# Reviewing a nanobody against a C-type lectin domain

An isoleucine near the C-terminal end of the target was the most distinctive residue of this site: it sat in a loop, with side chains from the nanobody's framework, CDR1 and CDR3 gathered around it. The target was C-type lectin domain family 17, member A-like, from Cypriniformes, and the sequence used may be a single domain of that protein. The binder was a 120-residue nanobody (VHH). Every structure and outcome here came from computational prediction, and no binding was measured in the laboratory.

Target sequence: MDGWRCYQSTLYYISSEEKNWSESKQDCSKRGANLTIINSNEEQDFFKTHDNVWIGLNNMEGTWKWVDGSPLTLSFWASGEPDGAKECVVTSEWKTLPCSSTFKWTCERKPSIEIKNL

Starting nanobody: EVQLVESGGGLVQPGGSLRLSCAASGFTVSRYVIAWFRQAPGKEREFVAESDPGVPPAYGASVVGRFTMSRDDSKNTVYLQMNSLRAEDTAVYYCAALRKLGGPASKTYWGQGTLVTVSS

The predicted pose of the binder on its target:
């Protein structure tokens, strides 16, 4: 069983299995979570040792959007990326890959009970 | 009045098991998110596990595969089954509760903690 890791008050799950992007998104939803949205340098640094892990970003509708519908603003593309249309994104440095490919994935959610409120 | 009372802590050898209980009064656990945290001496409080009704429980990476949460609504009690215990699991374990709907008056309730010591 894969586990959740807490970083900066967010719980992250990184799978040991591989699935395509859509199946990965569905798995996160079944866990009460989303495919991870990276929106800070610190968050990106957390994933720097995890190559080829699906995150919640794609351009399947012609523009880059996160799974929550928000547009891409801060990005961490590898050299020469993005290089494809209608694709999905993996860590560590971001690369576009066919969404039908299978990779490990990462989910995020907030814990319902915050540690800092002790 | 709302109370959470933890029990089941104690001294156990590495590889052993304990079951912690979190007995609630003053509210019904079925409407609450229940979580376990732990705090080892000199360390910050660490997330252990969370049960949010309607989704599978979440577990911290250091305990996944070894710890399991369960609920007994008839006893208004939540359990943490801890298997394959290790020295690094030594800590005071706290249960906490938060109303799932989260209105503006909602606050987190904490138990007083139960000590688990894993030592050969």
């Amino acid at each position: 069983m894969d586990g959740w890791r807490c970083y900066q008050s967010t719980l992250y799950y990184i799978s040991s299995e591989e699935k395509n992007w859509s199946e990965s998104k569905q798995d996160c939803s079944k866990r009460g979570a989303n495919l991870t949205i990276i929106n800070s340098n610190e968050e990106q640094d957390f994933f720097k040792t995890h190559d080829n892990v699906w995150i919640g970003l794609n351009n399947m509708e012609g523009t880059w959007k996160w799974v929550d519908g928000s547009p891409l603003t801060l990005s961490f593309w590898a050299s020469g990326e993005p290089d494809g249309a209608k694709e999905c994104v993996v860590t560590s440095e971001w690369k576009t890959l066919p969404c039908s490919s299978t990779f490990k994935w990462t989910c995020e959610r907030k814990p319902s009970i915050e540690i800092k409120n002790l | 009045e709302v109370q959470l009372v933890e029990s089941g802590g104690g001294l156990v050898q590495p590889g052993g098991s304990l079951r912690l209980s979190c007995a609630a009064s003053g509210f019904t656990v079925s409407r609450y998110v229940i979580a376990w945290f732990r705090q080892a001496p000199g360390k910050e409080r660490e997330f252990v596990a969370e049960s949010d009704p309607g989704v599978p429980p979440a577990y911290g990476a250091s305990v996944v595969g070894r710890f399991t949460m369960s609920r007994d609504d008839s006893k208004n009690t939540v359990y943490l089954q801890m298997n394959s215990l290790r020295a690094e699991d030594t800590a005071v374990y706290y249960c906490a509760a938060l109303r799932k709907l989260g209105g503006p008056a909602s606050k987190t309730y904490w138990g007083q903690g139960t000590l688990v010591t894993v030592s050969s």

Residues are numbered sequentially along each chain, without an antibody numbering scheme. In the starting model, that isoleucine, target I113, was contacted by binder V33, F37, A96, L98 and W110. Binder F37, R45 and W110 extended this patch to target I115 and L118. Nearby, binder E50 formed a salt bridge with target R109 and a hydrogen bond to the backbone of target S112. At the target's N-terminus, W4 lay against binder A58 and made backbone hydrogen bonds with binder Y59 and A61.

Each candidate was built on, and compared with, the best design so far, called the template.

## E50D

The E50D candidate came out behind the starting design in the prediction. Binder E50, in CDR2, had paired with target R109 while hydrogen bonding to and resting against target S112. With aspartate there, the nanobody could not be placed reliably. Aspartate keeps the negative charge but is shorter by a methylene group, so it may have reached these partners less easily in this particular template, which was retained.

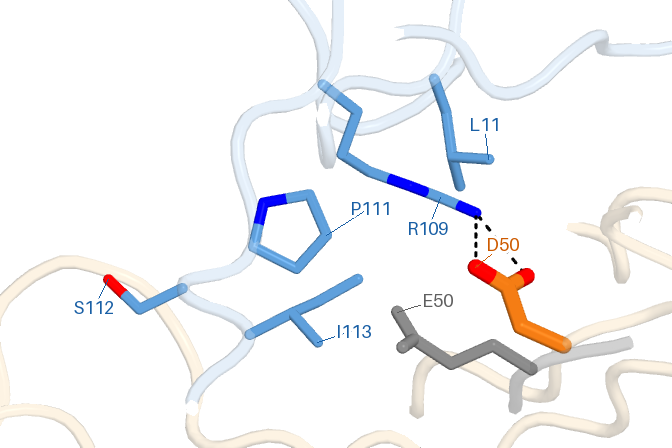
Binder E50D near target R109 and S112, with the old side chain in gray, the new one in orange and target residues in blue. Only one of the repeated predictions is pictured each time, with dashes for its possible hydrogen bonds; the text goes by what most predictions agree on, which may be fewer bonds.

## A97R/L98F

Combining A97R and L98F in CDR3 put the candidate far behind in the prediction. Binder A97 had only grazed target I113, while L98 had packed against it, and the variant had no dependable bound arrangement. A long charged side chain and an aromatic ring both added bulk beside an already well-surrounded residue. Crowding was a plausible cause, although the pair could not show which mutation was responsible. Both were dropped.

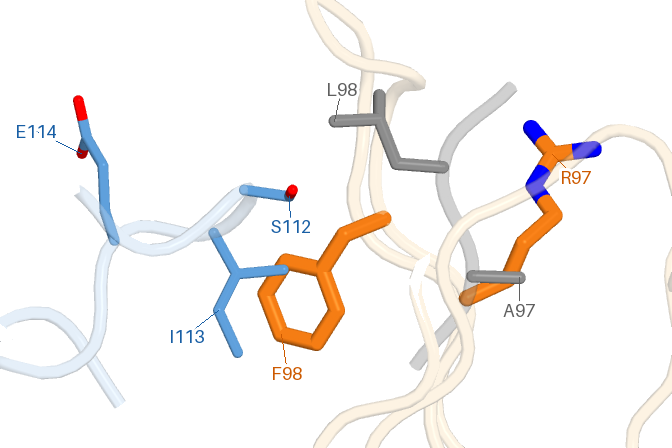
Binder A97R/L98F beside target S112, I113 and E114.

## A96L

With A96L, the design came out behind in the prediction. The methyl group of binder A96, at the base of CDR3, had lain against target I113, and the leucine variant gave no trustworthy placement. Leucine is chemically a natural partner for isoleucine, so the likelier difficulty was a lack of room. Alanine stayed.

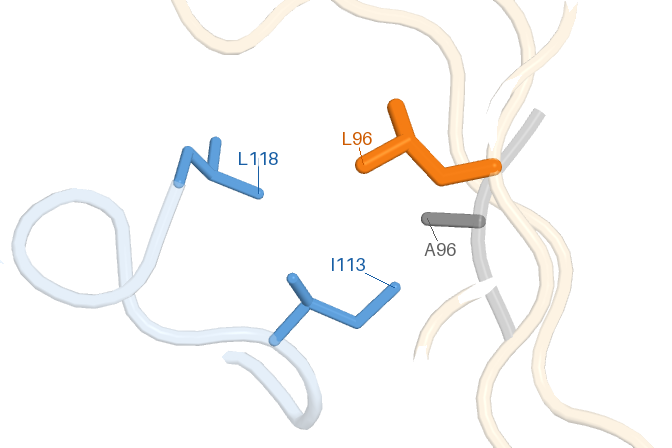
Binder A96L with target I113 and L118.

## G54N/L98T

G54N/L98T came out about level with the template in the prediction. Binder position 54, in CDR2, had no lasting contact with the target as either glycine or asparagine. At position 98, threonine kept leucine's contact with target I113 and also touched S112. A smaller, more polar residue therefore seemed acceptable there, at least alongside G54N. Neither mutation was carried forward.

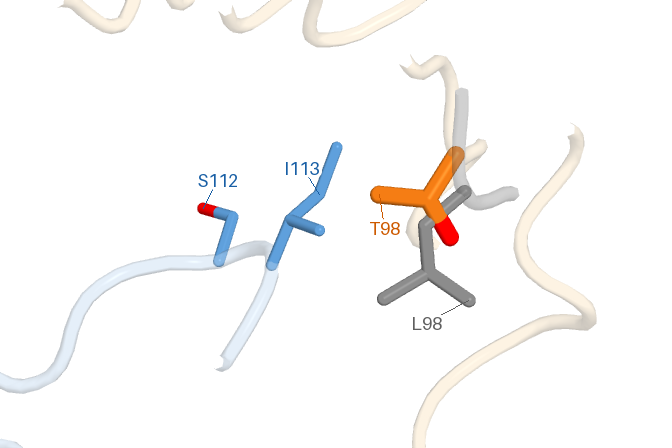
Binder L98T next to target S112 and I113.

## P56I

The CDR2 mutation P56I came out ahead in the prediction. Binder P56 had made only glancing contact with target K30. Isoleucine packed against the helical target residues K30 and R31 and formed a backbone-to-backbone hydrogen bond with K30, while neighbouring binder V55 gained contact with target R31.

Proline has no backbone NH and restricts the shape of a loop, so replacing it may have allowed that hydrogen bond. Lysine and arginine also have hydrocarbon stems beneath their charged tips, which an aliphatic side chain can cover. This candidate became the template.

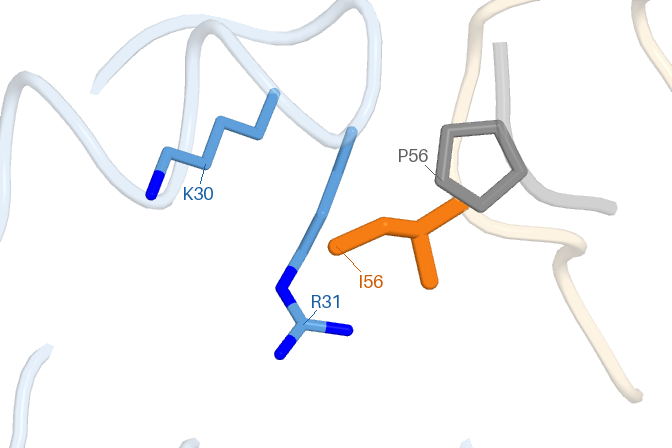
Binder P56I alongside target K30 and R31.

## I56V/T108I

The prediction placed I56V/T108I far behind the new template. Binder I56 had held the contacts with target K30 and R31, and binder T108, in CDR3, had rested on target I113. No convincing complex emerged for the variant. Valine offers less surface to the helix, while isoleucine at 108 adds bulk near I113; either or both could have mattered. The template kept I56 and T108.

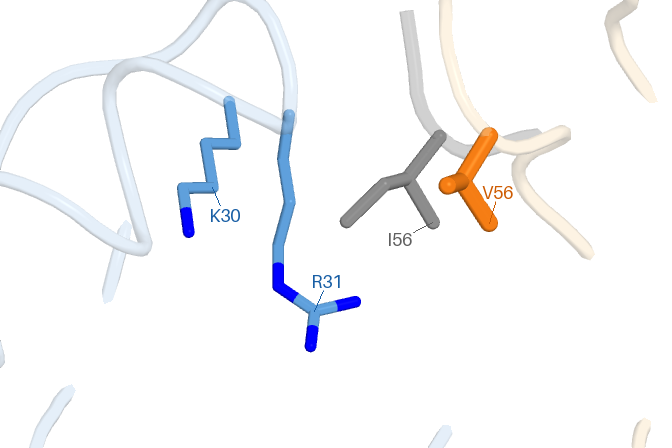
Binder I56V near target K30 and R31, with the variant laid onto the earlier design's pose.

## E50Q

E50Q left the design behind the template in the prediction. Here binder E50 had formed its salt bridge with target R109 and hydrogen bonded with target S112, including its backbone. The position of the glutamine variant on the target was uncertain. Glutamine is nearly the same size as glutamate and can still hydrogen bond, which pointed to the missing negative charge as the likely cost. It was not adopted.

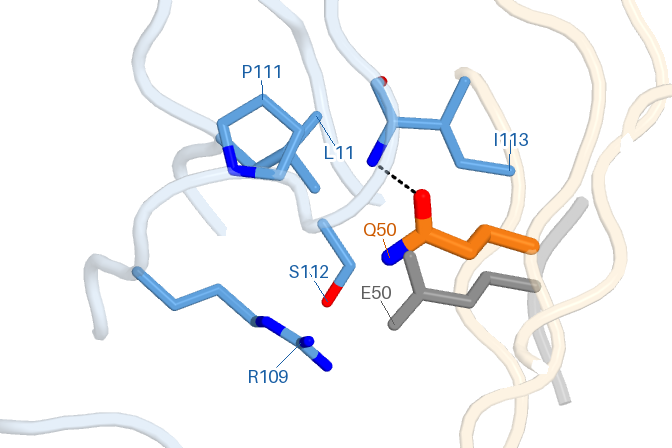
Binder E50Q facing target R109 and S112.

## Y59F/L98F

Together, Y59F and L98F came out far behind in the prediction. Binder Y59, in CDR2, had made a backbone hydrogen bond with target W4, and binder L98 had contacted target I113. The model could not settle on a pose for the variant. Removing the tyrosine hydroxyl would not in itself remove a main-chain bond, and L98F had now appeared in two pairs that fell far behind. That cast suspicion on the ring at 98 without isolating it. Neither change was kept.

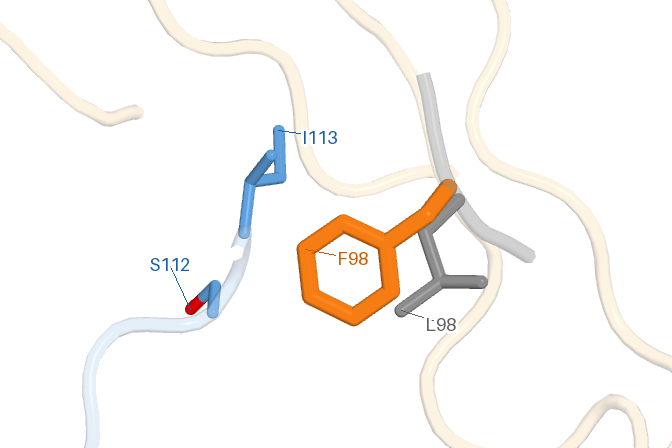
Binder L98F against target S112 and I113.

## L98G/P104G

L98G/P104G, which placed two glycines in CDR3, came out ahead in the prediction. Binder L98 had packed on target I113, whereas glycine only brushed it. Binder position 104 had no steady contact before or after.

The contacts did not explain the gain. Less bulk near I113 or a more adaptable loop might have helped, but neither mutation could be credited alone. The leucine side chain was evidently dispensable in this combination, and both glycines entered the template.

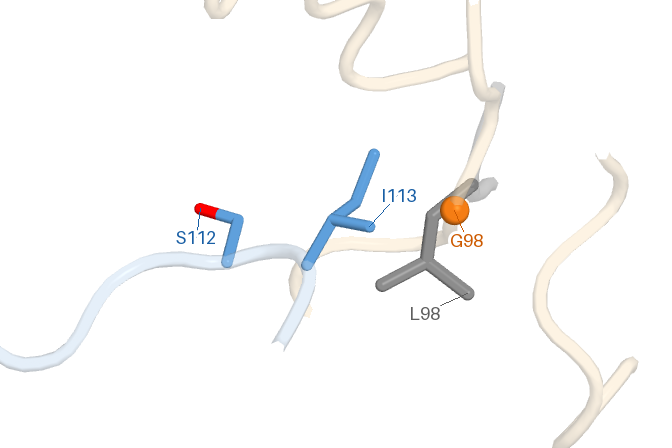
Binder L98G near target S112 and I113.

## A58I

A58I put the design far behind in the prediction. Binder A58, in CDR2, had packed on target W4. Isoleucine kept that contact and reached target R109 as well, but binder I56 lost its packing on target R31. The branched side chain may have acted as a wedge, shifting CDR2 and intruding on the arginine used for the salt bridge. Touching more of the target at this position brought no net benefit, and A58 remained.

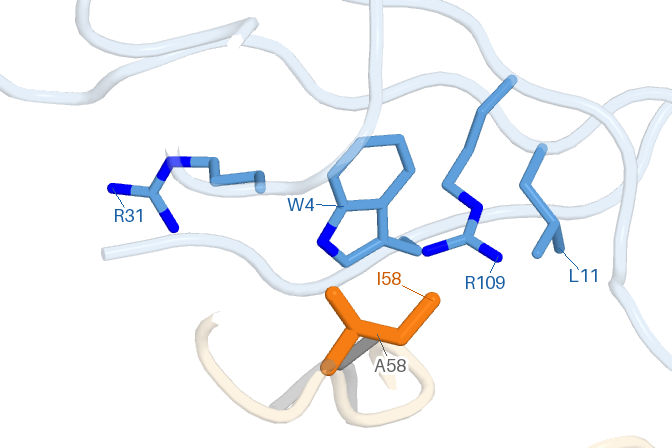
Binder A58I among target W4, L11, R31 and R109.

## I34M/I56P

The I34M/I56P candidate came out far behind in the prediction. Binder position 34, in CDR1, had no stable target contact with either side chain. Proline at 56 still packed on target K30 and R31, but the backbone hydrogen bond with K30 disappeared.

Other contacts shifted too. Binder V33 gained packing on target I113, and binder E50 and D52 gained packing and a hydrogen bond, respectively, with target S112. Binder A61 and V64 lost contact with target G3 and M1, respectively. The result agreed with the earlier advantage of isoleucine over proline, although I34M may have contributed. The template was unchanged.

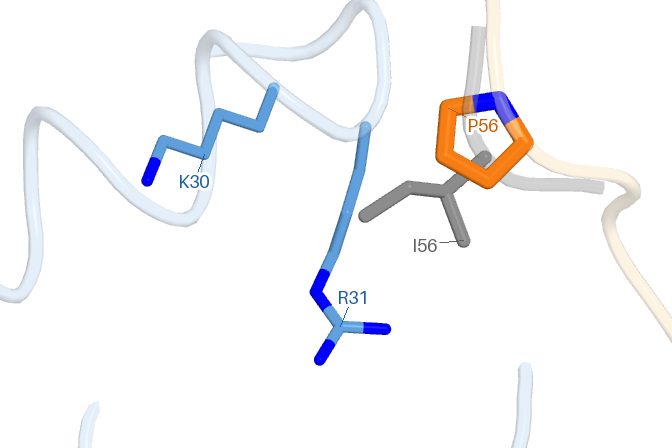
Binder I56P with target K30 and R31.

## E50D on the P56I/L98G/P104G template

In this background, E50D came out ahead in the prediction. Binder D50 preserved glutamate's salt bridge with target R109 and its hydrogen bonds with target S112. Binder A35, in CDR1, also gained packing on target I113.

The same mutation had fallen behind in the starting design, so its value depended on the rest of the nanobody. One possible reading was that the intervening CDR2 and CDR3 changes permitted a closer approach, which suited the shorter acid. D50 was carried forward.

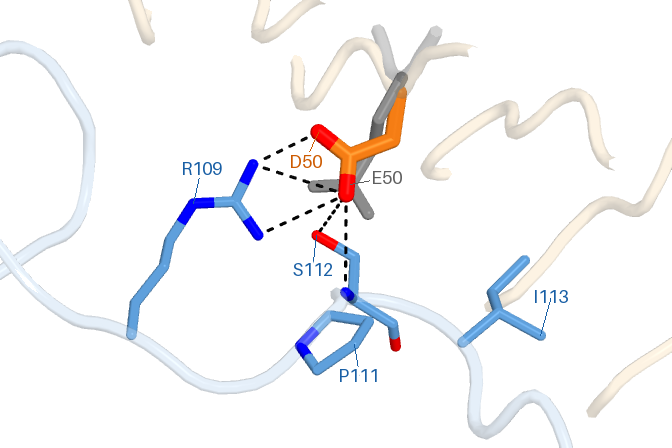
Binder E50D beside target R109, P111, S112 and I113.

## A58I on the D50 template

Applied to the updated template, A58I again came out far behind in the prediction. Binder A58 had been resting on target W4, and this time the isoleucine variant lacked a credible pose altogether. Two large setbacks in different backgrounds suggested that the space beside the tryptophan was too tight for isoleucine. Alanine was retained.

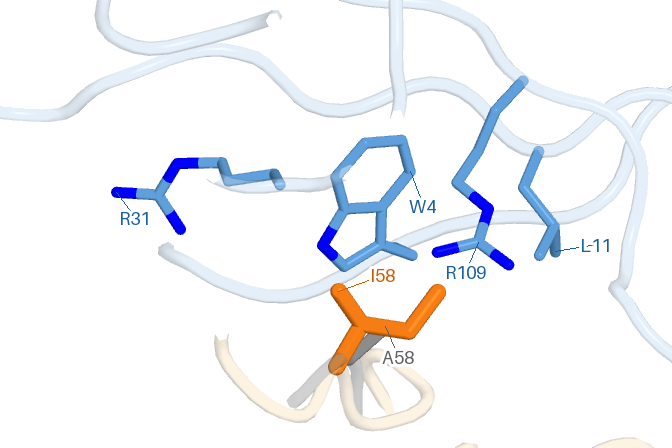
Binder A58I in the region of target W4 and R109.

## D50Q

With D50Q, the candidate fell far behind in the prediction. The salt bridge from binder D50 to target R109 and its hydrogen bonds to target S112 gave way to faint contacts with target R109, P111, S112 and I113. Binder D52 took over the salt bridge and binder T108 gained packing on I113, but binder I56 lost both its hydrogen bond and its packing with target K30.

A substitute acid apparently could not make up for the loss. The charge at 50 may have helped align CDR2 as a whole, and D50 stayed.

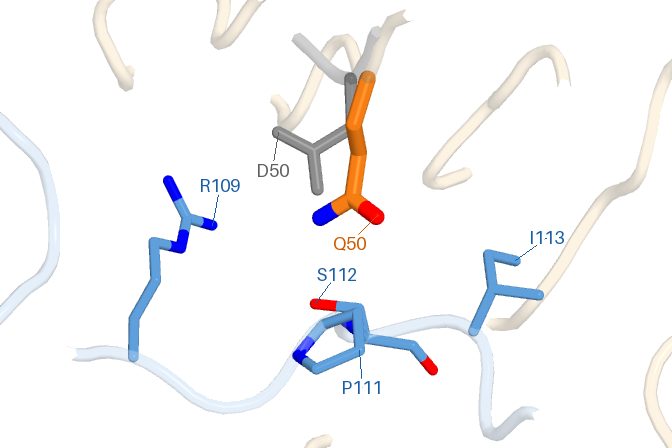
Binder D50Q with target R109, P111, S112 and I113.

## R31E

R31E, in the binder's CDR1, came out roughly even with the template in the prediction. Neither arginine nor glutamate made a persistent contact with the target, which probably explained why a full charge reversal mattered so little. The binder kept its arginine.

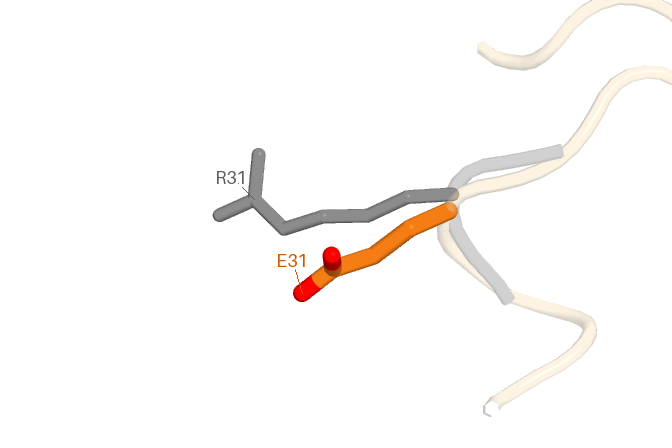
Binder R31E, with no target residue close enough to be drawn.

## I56W

The I56W candidate came out behind in the prediction. Like isoleucine, tryptophan at binder position 56 packed on target K30 and R31 and kept the backbone hydrogen bond with K30. Binder V55, however, exchanged its contact with target R31 for one with G32. The large indole may have nudged the loop along the target, though the contacts offered only a partial explanation. I56 was kept.

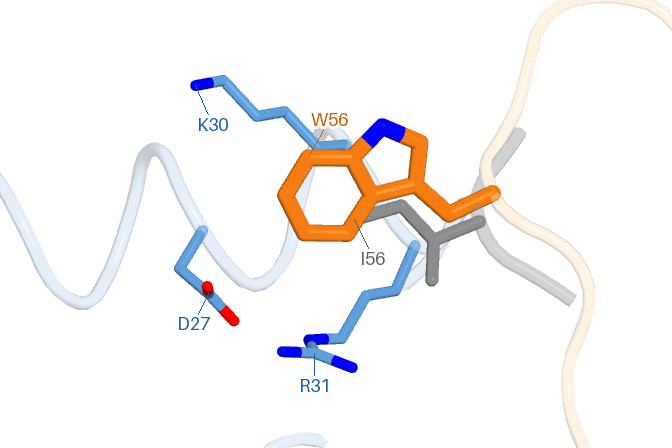
Binder I56W near target D27, K30 and R31.

## The resulting design

The best design combined E50D, P56I, L98G and P104G. It came out far ahead of the starting nanobody in the prediction, with moderate confidence in the modelled interface.

Final nanobody: EVQLVESGGGLVQPGGSLRLSCAASGFTVSRYVIAWFRQAPGKEREFVADSDPGVIPAYGASVVGRFTMSRDDSKNTVYLQMNSLRAEDTAVYYCAAGRKLGGGASKTYWGQGTLVTVSS

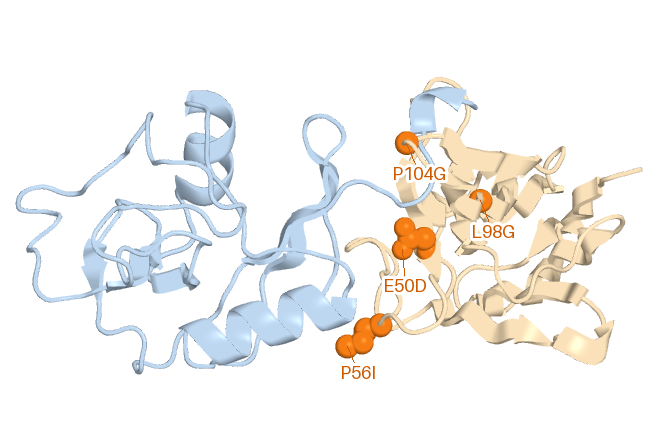
The whole final complex, with the target in pale blue, the binder in pale orange and side chains that differ from the start as orange spheres.

## What the predictions favored at this site

The modelled interface rested on a largely hydrophobic cradle for target I113, I115 and L118, formed by binder A35, F37, R45, A96 and W110. Binder F47 covered target L11, while Y59, A61 and V64 held the target's N-terminus through backbone bonds and packing. Of these binder positions, only 96 was changed on its own, and alanine was preferred to leucine.

Opposite target R109 and S112, the predictions favored an acid at binder position 50: glutamate in the starting design, and aspartate once CDR2 and CDR3 had changed. Against target K30 and R31, they favored isoleucine at 56, a medium-sized aliphatic residue with a free backbone NH. Beside target W4, they favored keeping a small alanine at 58. Position 98 accepted threonine or glycine, each tested with a second mutation.

The predictions argued for avoiding a neutral amide at 50, proline or tryptophan at 56, added bulk at 58 or 96 and, less certainly, phenylalanine at 98. Overall, they favored a well-placed negative charge and a snug contact with the helix, with enough room left around target W4 and I113.